The target, a DUF6968 domain-containing protein from Sphingomonas (possibly just one domain of it), had this sequence: MADEVLENPIAMRDLYLDNECKATIAIGAPFPVDEANEEFWCHYQIVGFGKGRIKKGIGIDALQALCIALYNASNDLYFSDEYREGKLKWEGGITIADLGLPVSDGMLENVREIRSQIEASRHRGSNS

The starting binder was a 121-residue nanobody: QVQLVESGGGLVQAGGSLRLSCAASGFTYDNLLYWWYRQAPGKEREWVAAIYVIYGITWYADSVKGRFTISRDNAKNTVYLQMNSLKPEDTAVYYCNVKEFSYDEDYKSYWGQGTQVTVSA

Predicted complex (target, then binder):
């Protein structure tokens, strides 16, 4: 279980594992660690998923740190075993495989391939 | 064990070019943030350029924009800093830093030994 919960998140989103277990993404406000060397952090946490530890994005300004935190959260989820197995769901998604998180250009082809595999598995296992 | 080896420094005349390399090995994860820093005698260390490998995102300090380019060769696990239109003010020891982000833990940070770049007038 997580030792800490991220305080005062600026954004949150619920996801579901296996239709019942909730995982919650929390994003903190970005902040400077070393303004002289342009180092900013942005904390994020995915409570109820993995070890649930508080992690971070790092950037040269607050906005970049925030964007990187979102990419890191996206990377943690889209490349997880739970996602590959079709277990993760965001109820606001346009498709079953959409978690509503940003996908960088560098991630895009891999995420598309995983989504295709989920759709193929769903057709084989659905009541279609 | 993670190892970083910088190379490509040297003496060059103003207006010339050099390419620095940061050869890296031993990482467990592929979410890597490379930085190039530099430190001139009597000055504070300052960042120069960075690349988030898996996101394909790069950024540059204002003093080097348009002159320096950071890139990566995935086949060799090597990050490059192409330095064009060099000025005497670019004279410094250049350092490679890599932050490795894991799935379960925070990041780990690794530094190279540095490579000297000297730009003569």
């Amino acid at each position: 279980m997580a030792d800490e919960v991220l305080e005062n998140p600026i954004a949150m989103r619920d996801l579901y594992l296996d239709n019942e277990c909730k995982a919650t993404i929390a994003i903190g406000a970005p902040f400077p660690v070393d303004e002289a060397n342009e180092e900013f952090w942005c904390h994020y946490q995915i409570v109820g998923f993995g070890k649930g530890r508080i992690k971070k994005g790092i950037g040269i300004d607050a906005l970049q740190a925030l964007c990187i935190a979102l990419y890191n959260a996206s990377n943690d989820l889209y490349f997880s075993d739970e996602y590959r197995e079709g277990k993760l769901k965001w109820e606001g998604g346009i498709t079953i495989a959409d978690l509503g998180l940003p996908v960088s250009d560098g991630m895009l082809e891999n995420v598309r391939e995983i989504r295709s595999q989920i759709e193929a598995s769903r057709h084989r296992g659905s009541n279609s | 064990q993670v190892q970083l080896v910088e190379s490509g420094g040297g003496l060059v005349q103003a207006g010339g070019s050099l390419r620095l390399s940061c050869a890296a090995s031993g990482f467990t994860y592929d979410n890597l943030l490379y930085w190039w820093y530099r430190q001139a005698p009597g000055k504070e260390r300052e960042w120069v350029a960075a690349i988030y490998v898996i996101y394909g995102i790069t950024w540059y300090a204002d003093s080097v924009k348009g002159r320096f380019t950071i890139s990566r060769d995935n086949a060799k696990n090597t990050v490059y800093l192409q330095m064009n239109s060099l000025k005497p003010e670019d004279t410094a020891v250049y350092y490679c830093n890599v932050k490795e982000f894991s799935y379960d833990e925070d990041y780990k940070s690794y530094w190279g030994q540095g490579t000297q770049v000297t730009v003569s007038a």

The site spanned a target helix bearing Ile68, Tyr71, Asn72 and Asp76, a stretch of loop and strand from Lys51 to Ile60, and a patch around Ser104 and Met107. The nanobody's CDR1 and CDR2 loops met the helix and the target's Ile58, while CDR3 lay along the basic Lys51, Arg53, Lys55 and Lys56. Numbering is sequential along each chain and follows no antibody scheme.

Nothing was measured in a laboratory: every structure and every effect was computed. Each round mutated the best design so far, called the reference, and was compared with it.

Round 1 combined N31W in CDR1 with I54G in CDR2. The binder's Asn31 had hydrogen-bonded to the target's Asn72, while its Ile54 only grazed target residues Asn75, Ser104, Gly106 and Met107. The pair was predicted to be severely damaging and was dropped. No reliable binding arrangement emerged. A bulky indole may not fit where a small amide did, and glycine may have loosened CDR2, but the two effects could not be separated.

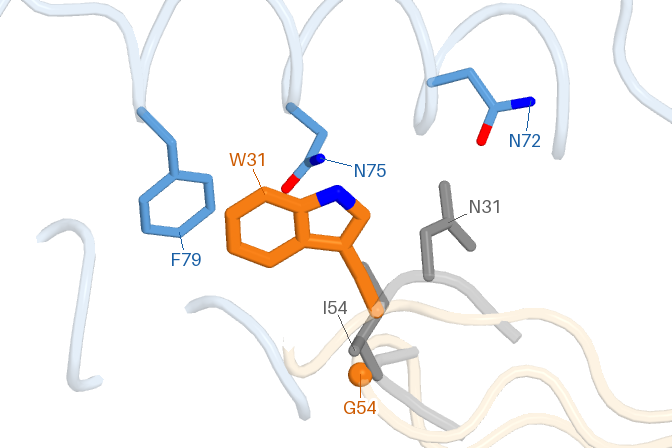
N31W and I54G near the target's Asn72, Asn75 and Phe79, with old side chains gray, new ones orange and target residues blue. Only one of the repeated predictions is pictured each time, with dashes for its possible hydrogen bonds; a bond that most other predictions lack is treated as absent in the text.

Round 2 tested Y55T. In CDR2, Tyr55 had hydrogen-bonded to the backbone of the target's Tyr71 and Asn72, made a further bond to Asn72, and packed against both residues as well as Ser104 and Met107. Threonine was predicted to be damaging, so tyrosine stayed. Thr55 touched only the target's Tyr71, and contacts made by the binder's Tyr52, Ile57 and Glu105 were also lost. Threonine has a hydroxyl too, but probably lacks the reach and surface to fill this space.

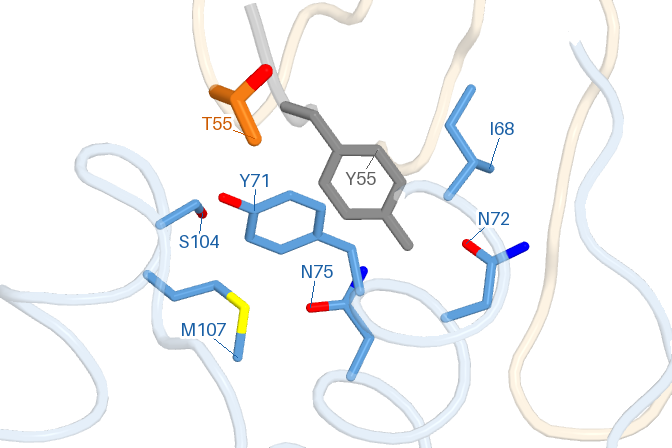
Y55T among the target's Tyr71, Asn72, Ser104 and Met107.

Round 3 replaced the same tyrosine, with its hydrogen bonds and broad packing, through Y55R. This was predicted to be severely damaging and was discarded. The nanobody could no longer be placed with confidence. Arginine has the length that threonine lacks, so the two results suggested that the site favors a flat, uncharged ring with a polar tip.

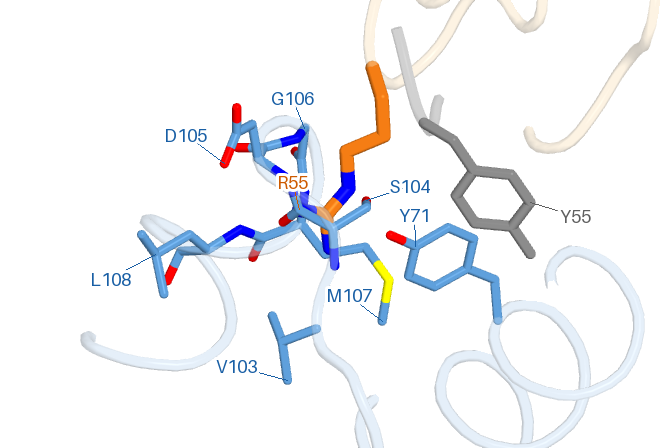
Y55R overlaid on the reference pose, near the target's Tyr71, Ser104 and Met107.

Round 4 paired S102I and Y107R in CDR3. Ser102 had formed a backbone hydrogen bond to the target's Lys55, and Tyr107 had rested on the target's Lys56 and Ile58. The prediction was that the pair would be damaging, and neither mutation was kept. Ile102 merely brushed Lys55, Arg107 lay against the target's Trp41, and the binder's Tyr103 switched its backbone bond from Lys55 to Lys56. The loop appeared to have slipped, perhaps through branching at position 102 or a positive charge beside the target's lysines.

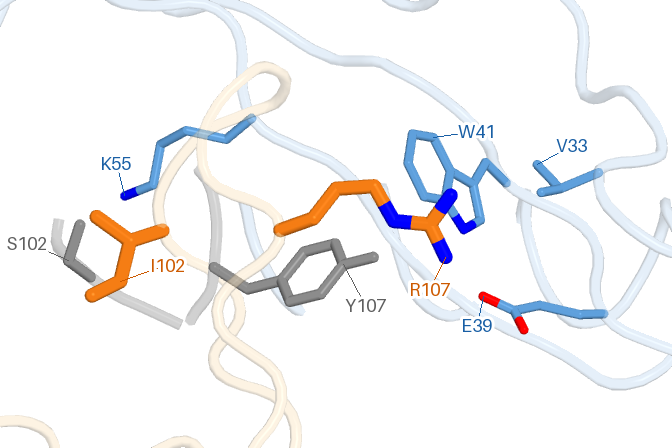
Y107R and S102I with the target's Trp41 and Lys55, the old binder overlaid on the new pose.

Round 5 introduced Y103R and S109D, also in CDR3. Tyr103 had bonded through its backbone to the target's Lys55 and packed against the target's Asp76, whereas Ser109 had no lasting contact. Together they were predicted to be advantageous, and this design became the reference. Arg103 retained the backbone bond, lay against the target's Phe49 and formed a salt bridge with the target's Glu82. Asp109 made no steady contact. The new charge pair was a plausible source of the gain, although neither mutation was tested alone.

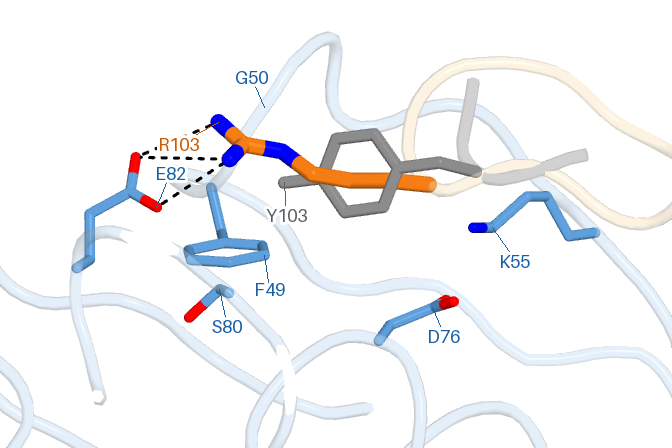
Y103R among the target's Phe49, Lys55, Asp76 and Glu82.

Round 6 made D30S in CDR1, where Asp30 had no persistent contact with the target. The mutation was predicted to be tolerated, with essentially no change, and the reference kept its aspartate. Ser30 did not engage the target either, which probably explains why the charge mattered little.

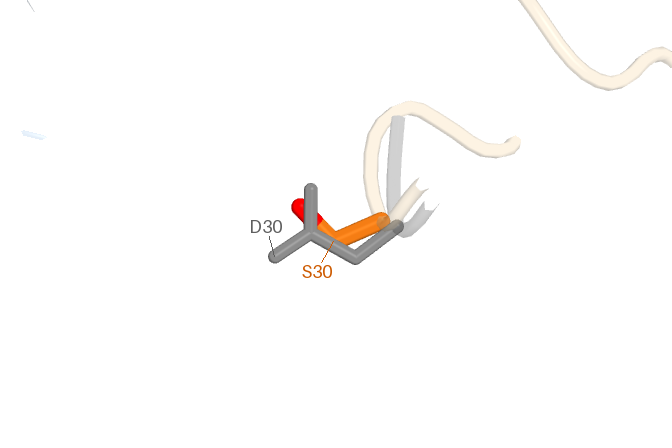
D30S, with no target residue close enough to be drawn.

Round 7 brought D104Y and E105Y into CDR3. Asp104 had leaned on the target's Lys51, and Glu105 had formed salt bridges with the target's Lys51 and Arg53. Predicted to be severely damaging, the pair was set aside. The model found no dependable pose. Two acids facing a basic patch had become bulky neutral rings, so lost charge complementarity was a likely cause, possibly along with crowding.

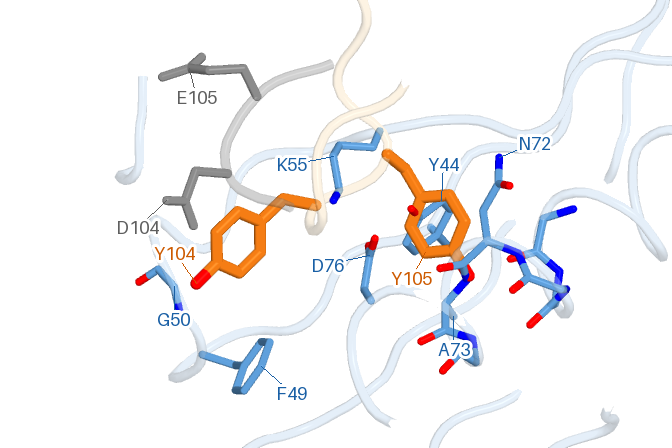
E105Y and D104Y overlaid on the reference pose, near the target's Tyr44, Phe49, Lys55 and Asn72.

Round 8 joined L32P in CDR1 to G56R in CDR2. Neither original residue had touched the target consistently. The combination was predicted to be advantageous and was adopted as the reference. Arg56 packed against the target's Gly106, and the neighboring binder residue Tyr55 gained contact with the target's Asn75. Pro32 still made no steady contact. Arginine may have extended the interface and proline may have stiffened CDR1, but their shares were unknown.

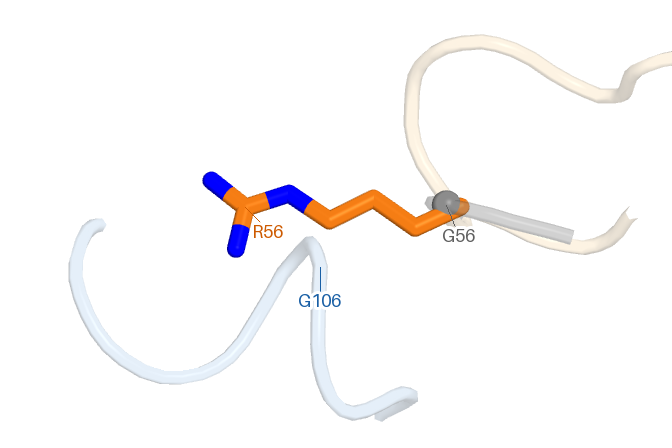
G56R beside the target's Gly106.

Round 9 combined Y55T with K99L. The binder's Tyr55 had the contacts described earlier, now including the target's Asn75, and Lys99 in CDR3 had packed against the target's Ile58. This variant was predicted to be severely damaging and went no further. Its placement on the target was uncertain. Y55T had already been harmful alone, but the reference had since changed, so the larger loss could not be assigned to Leu99.

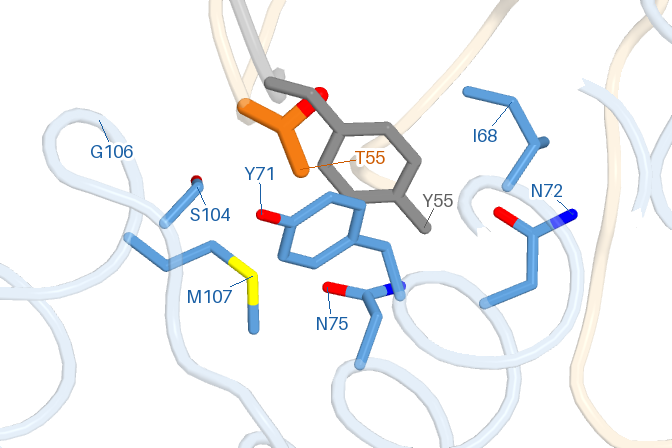
Y55T near the target's Tyr71, Asn72, Asn75 and Met107.

Round 10 tried W59S and D104Q. Trp59 in CDR2 had covered the target's Ile60 and Gln64, while the binder's Asp104 had packed against the target's Lys51 and hydrogen-bonded to its backbone. The mutations were predicted to be damaging and were not retained. Ser59 hydrogen-bonded to Gln64, Gln104 only skimmed the target's Lys51 and Lys55, and the binder's Trp35 and Arg103 picked up some packing. These gains apparently did not repay the loss of a large aromatic surface and a well-placed acid.

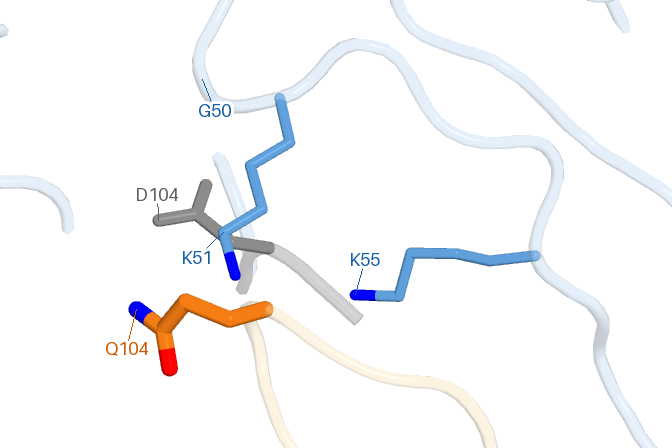
D104Q beside the target's Gly50, Lys51 and Lys55.

Round 11 coupled R56G with E105L. The binder's Arg56 had rested on the target's Gly106, and in this reference Glu105 packed against the target's Arg53. The change was predicted to be severely damaging, leaving the reference in place. No trustworthy complex was obtained. Earlier designs had docked with Gly56, which cast some suspicion on placing leucine beside a basic patch, though E105L was never tested alone.

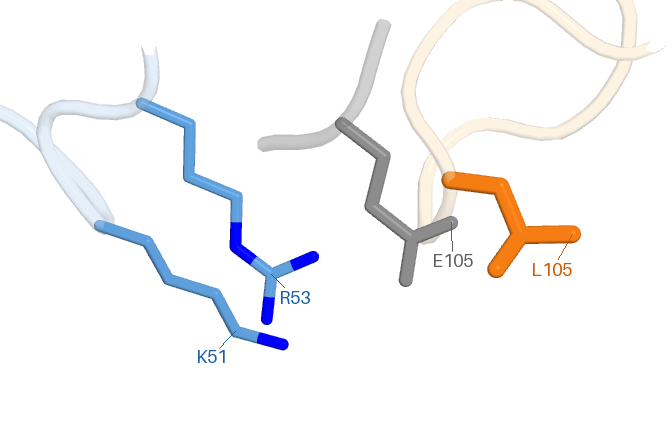
E105L overlaid on the reference pose, beside the target's Lys51 and Arg53.

Round 12 made the single mutation F101Y in CDR3, where Phe101 had packed against the target's Ile58. The added hydroxyl was predicted to be damaging, and phenylalanine remained. Tyr101 left Ile58, hydrogen-bonded to the target's Tyr44 and lay against the target's Lys55 and Asn72. The rigid ring may have had to shift unfavorably to accommodate its hydroxyl, so a new hydrogen bond did not guarantee a gain.

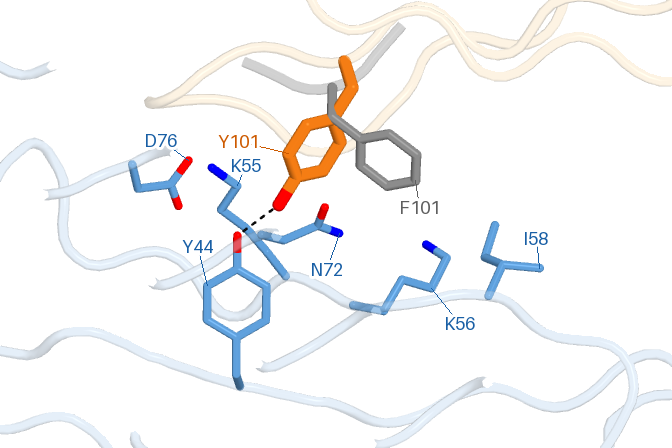
F101Y among the target's Tyr44, Lys55, Ile58 and Asn72.

Round 13 replaced that phenylalanine, still resting on the target's Ile58, through F101Q. Glutamine was predicted to be advantageous and entered the reference. Gln101 hydrogen-bonded to the target's Tyr44, Asn72 and Lys56 backbone, and packed against Lys55. Elsewhere, the binder's Leu33 made contact with Ile58, and its Asp104 and Tyr107 gained bonds to the target's Arg53 and Asn72, respectively. A slim, flexible amide that both donates and accepts hydrogen bonds probably suited this polar pocket better than either ring.

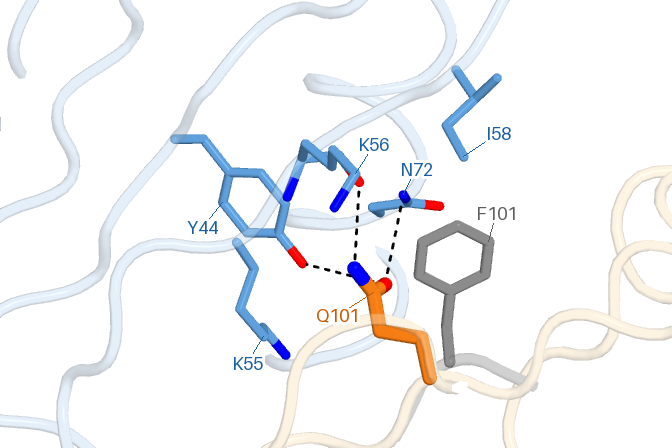
F101Q among the target's Tyr44, Lys55, Lys56 and Asn72.

Round 14 applied R56G and R103Y, both returns to starting residues. Arg56 had touched the target's Gly106, and Arg103 had engaged the target's Phe49, Lys55 and Glu82. The double reversal was predicted to be severely damaging, so both arginines stayed. Gly56 had no steady contact, Tyr103 lay against the target's Trp41, His43, Ile54 and Lys55, and the binder's Gln101 lost its contacts with target residues Tyr44, Lys55 and Lys56. CDR3 seemed to have been displaced, suggesting that at least one arginine helped hold the pose.

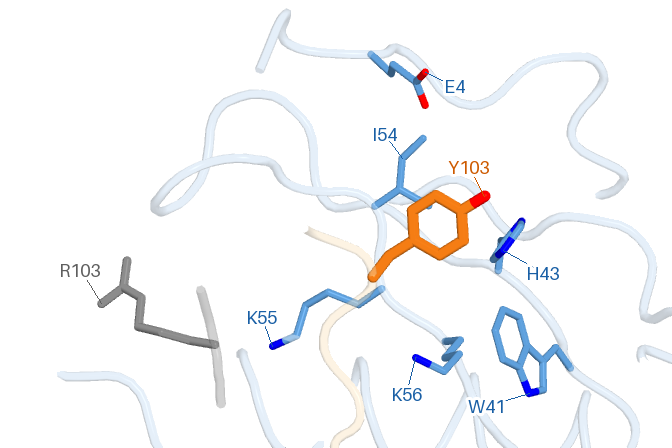
R103Y with the target's Trp41, His43, Ile54 and Lys55, the old binder overlaid on the new pose.

Round 15 tested R56Y with D104I. Arg56 had packed on the target's Gly106, while Asp104 had lain against the target's Lys51 and made backbone-mediated bonds with it and Arg53. This pair was predicted to be severely damaging and was rejected. Tyr56 preserved the Gly106 contact, but Ile104 moved to the target's His43 and Ile54, and the binder's Gln101 lost the same contacts as in the previous round. That pattern pointed toward the missing aspartate, without excluding a role for Tyr56.

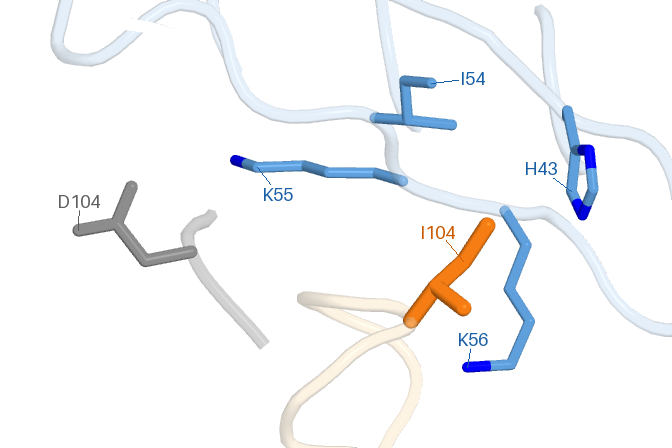
D104I with the target's His43, Ile54 and Lys55, the old binder overlaid on the new pose.

Round 16 made Y29F in CDR1, where Tyr29 had no stable contact with the target. Removing the hydroxyl was predicted to be advantageous, and the variant became the reference. Phe29 made no steady contact either, and the binder's Trp47 lost a hydrogen bond to the target's Glu38. The contacts did not explain the gain.

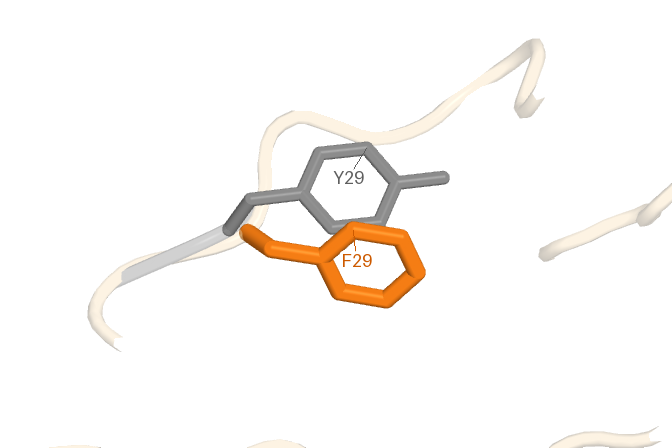
Y29F, with no target residue within drawing range.

This last reference was the best design overall, carrying Y29F, L32P, G56R, F101Q, Y103R and S109D. It had a confidently modelled interface and was predicted to be far better than the start.

Its sequence was: QVQLVESGGGLVQAGGSLRLSCAASGFTFDNPLYWWYRQAPGKEREWVAAIYVIYRITWYADSVKGRFTISRDNAKNTVYLQMNSLKPEDTAVYYCNVKEQSRDEDYKDYWGQGTQVTVSA

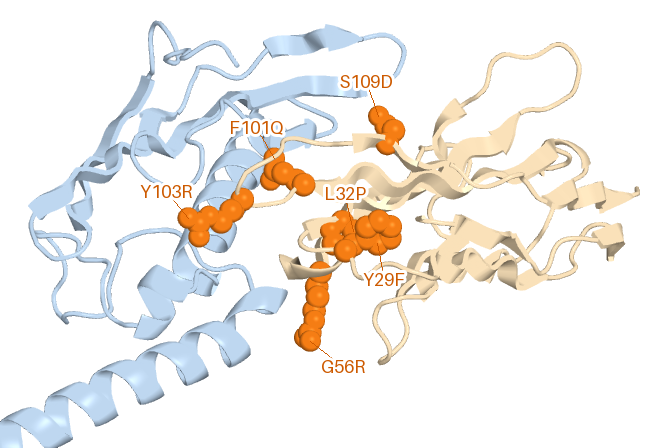
The whole final complex, with the target pale blue, the binder pale orange and side chains that differ from the start shown as orange spheres.

For this target, the predictions favored a binder with tyrosine at position 55, fitted between the target's Tyr71, Asn72 and Met107, and glutamine at 101, bonding to the target's Tyr44, Asn72 and Lys56 backbone. Both preferences rested on single mutations, as did the unexplained preference for phenylalanine at 29. Paired mutations gave less direct support for arginine at 103, reaching the target's Glu82, for arginine at 56 beside the target's Gly106, and for acids at 104 and 105 facing the target's Lys51 and Arg53.

Around these, the favored design kept Asn31 on the target's Asn72, Trp59 over the target's Ile60 and Gln64, and Ser102, Asp106 and Tyr107 along the target's Lys55 to Ile58 strand. The predictions argued against threonine or arginine at 55, against an aromatic ring at 101 in place of glutamine, and against combinations that stripped the acids from CDR3 or shifted that loop off the strand.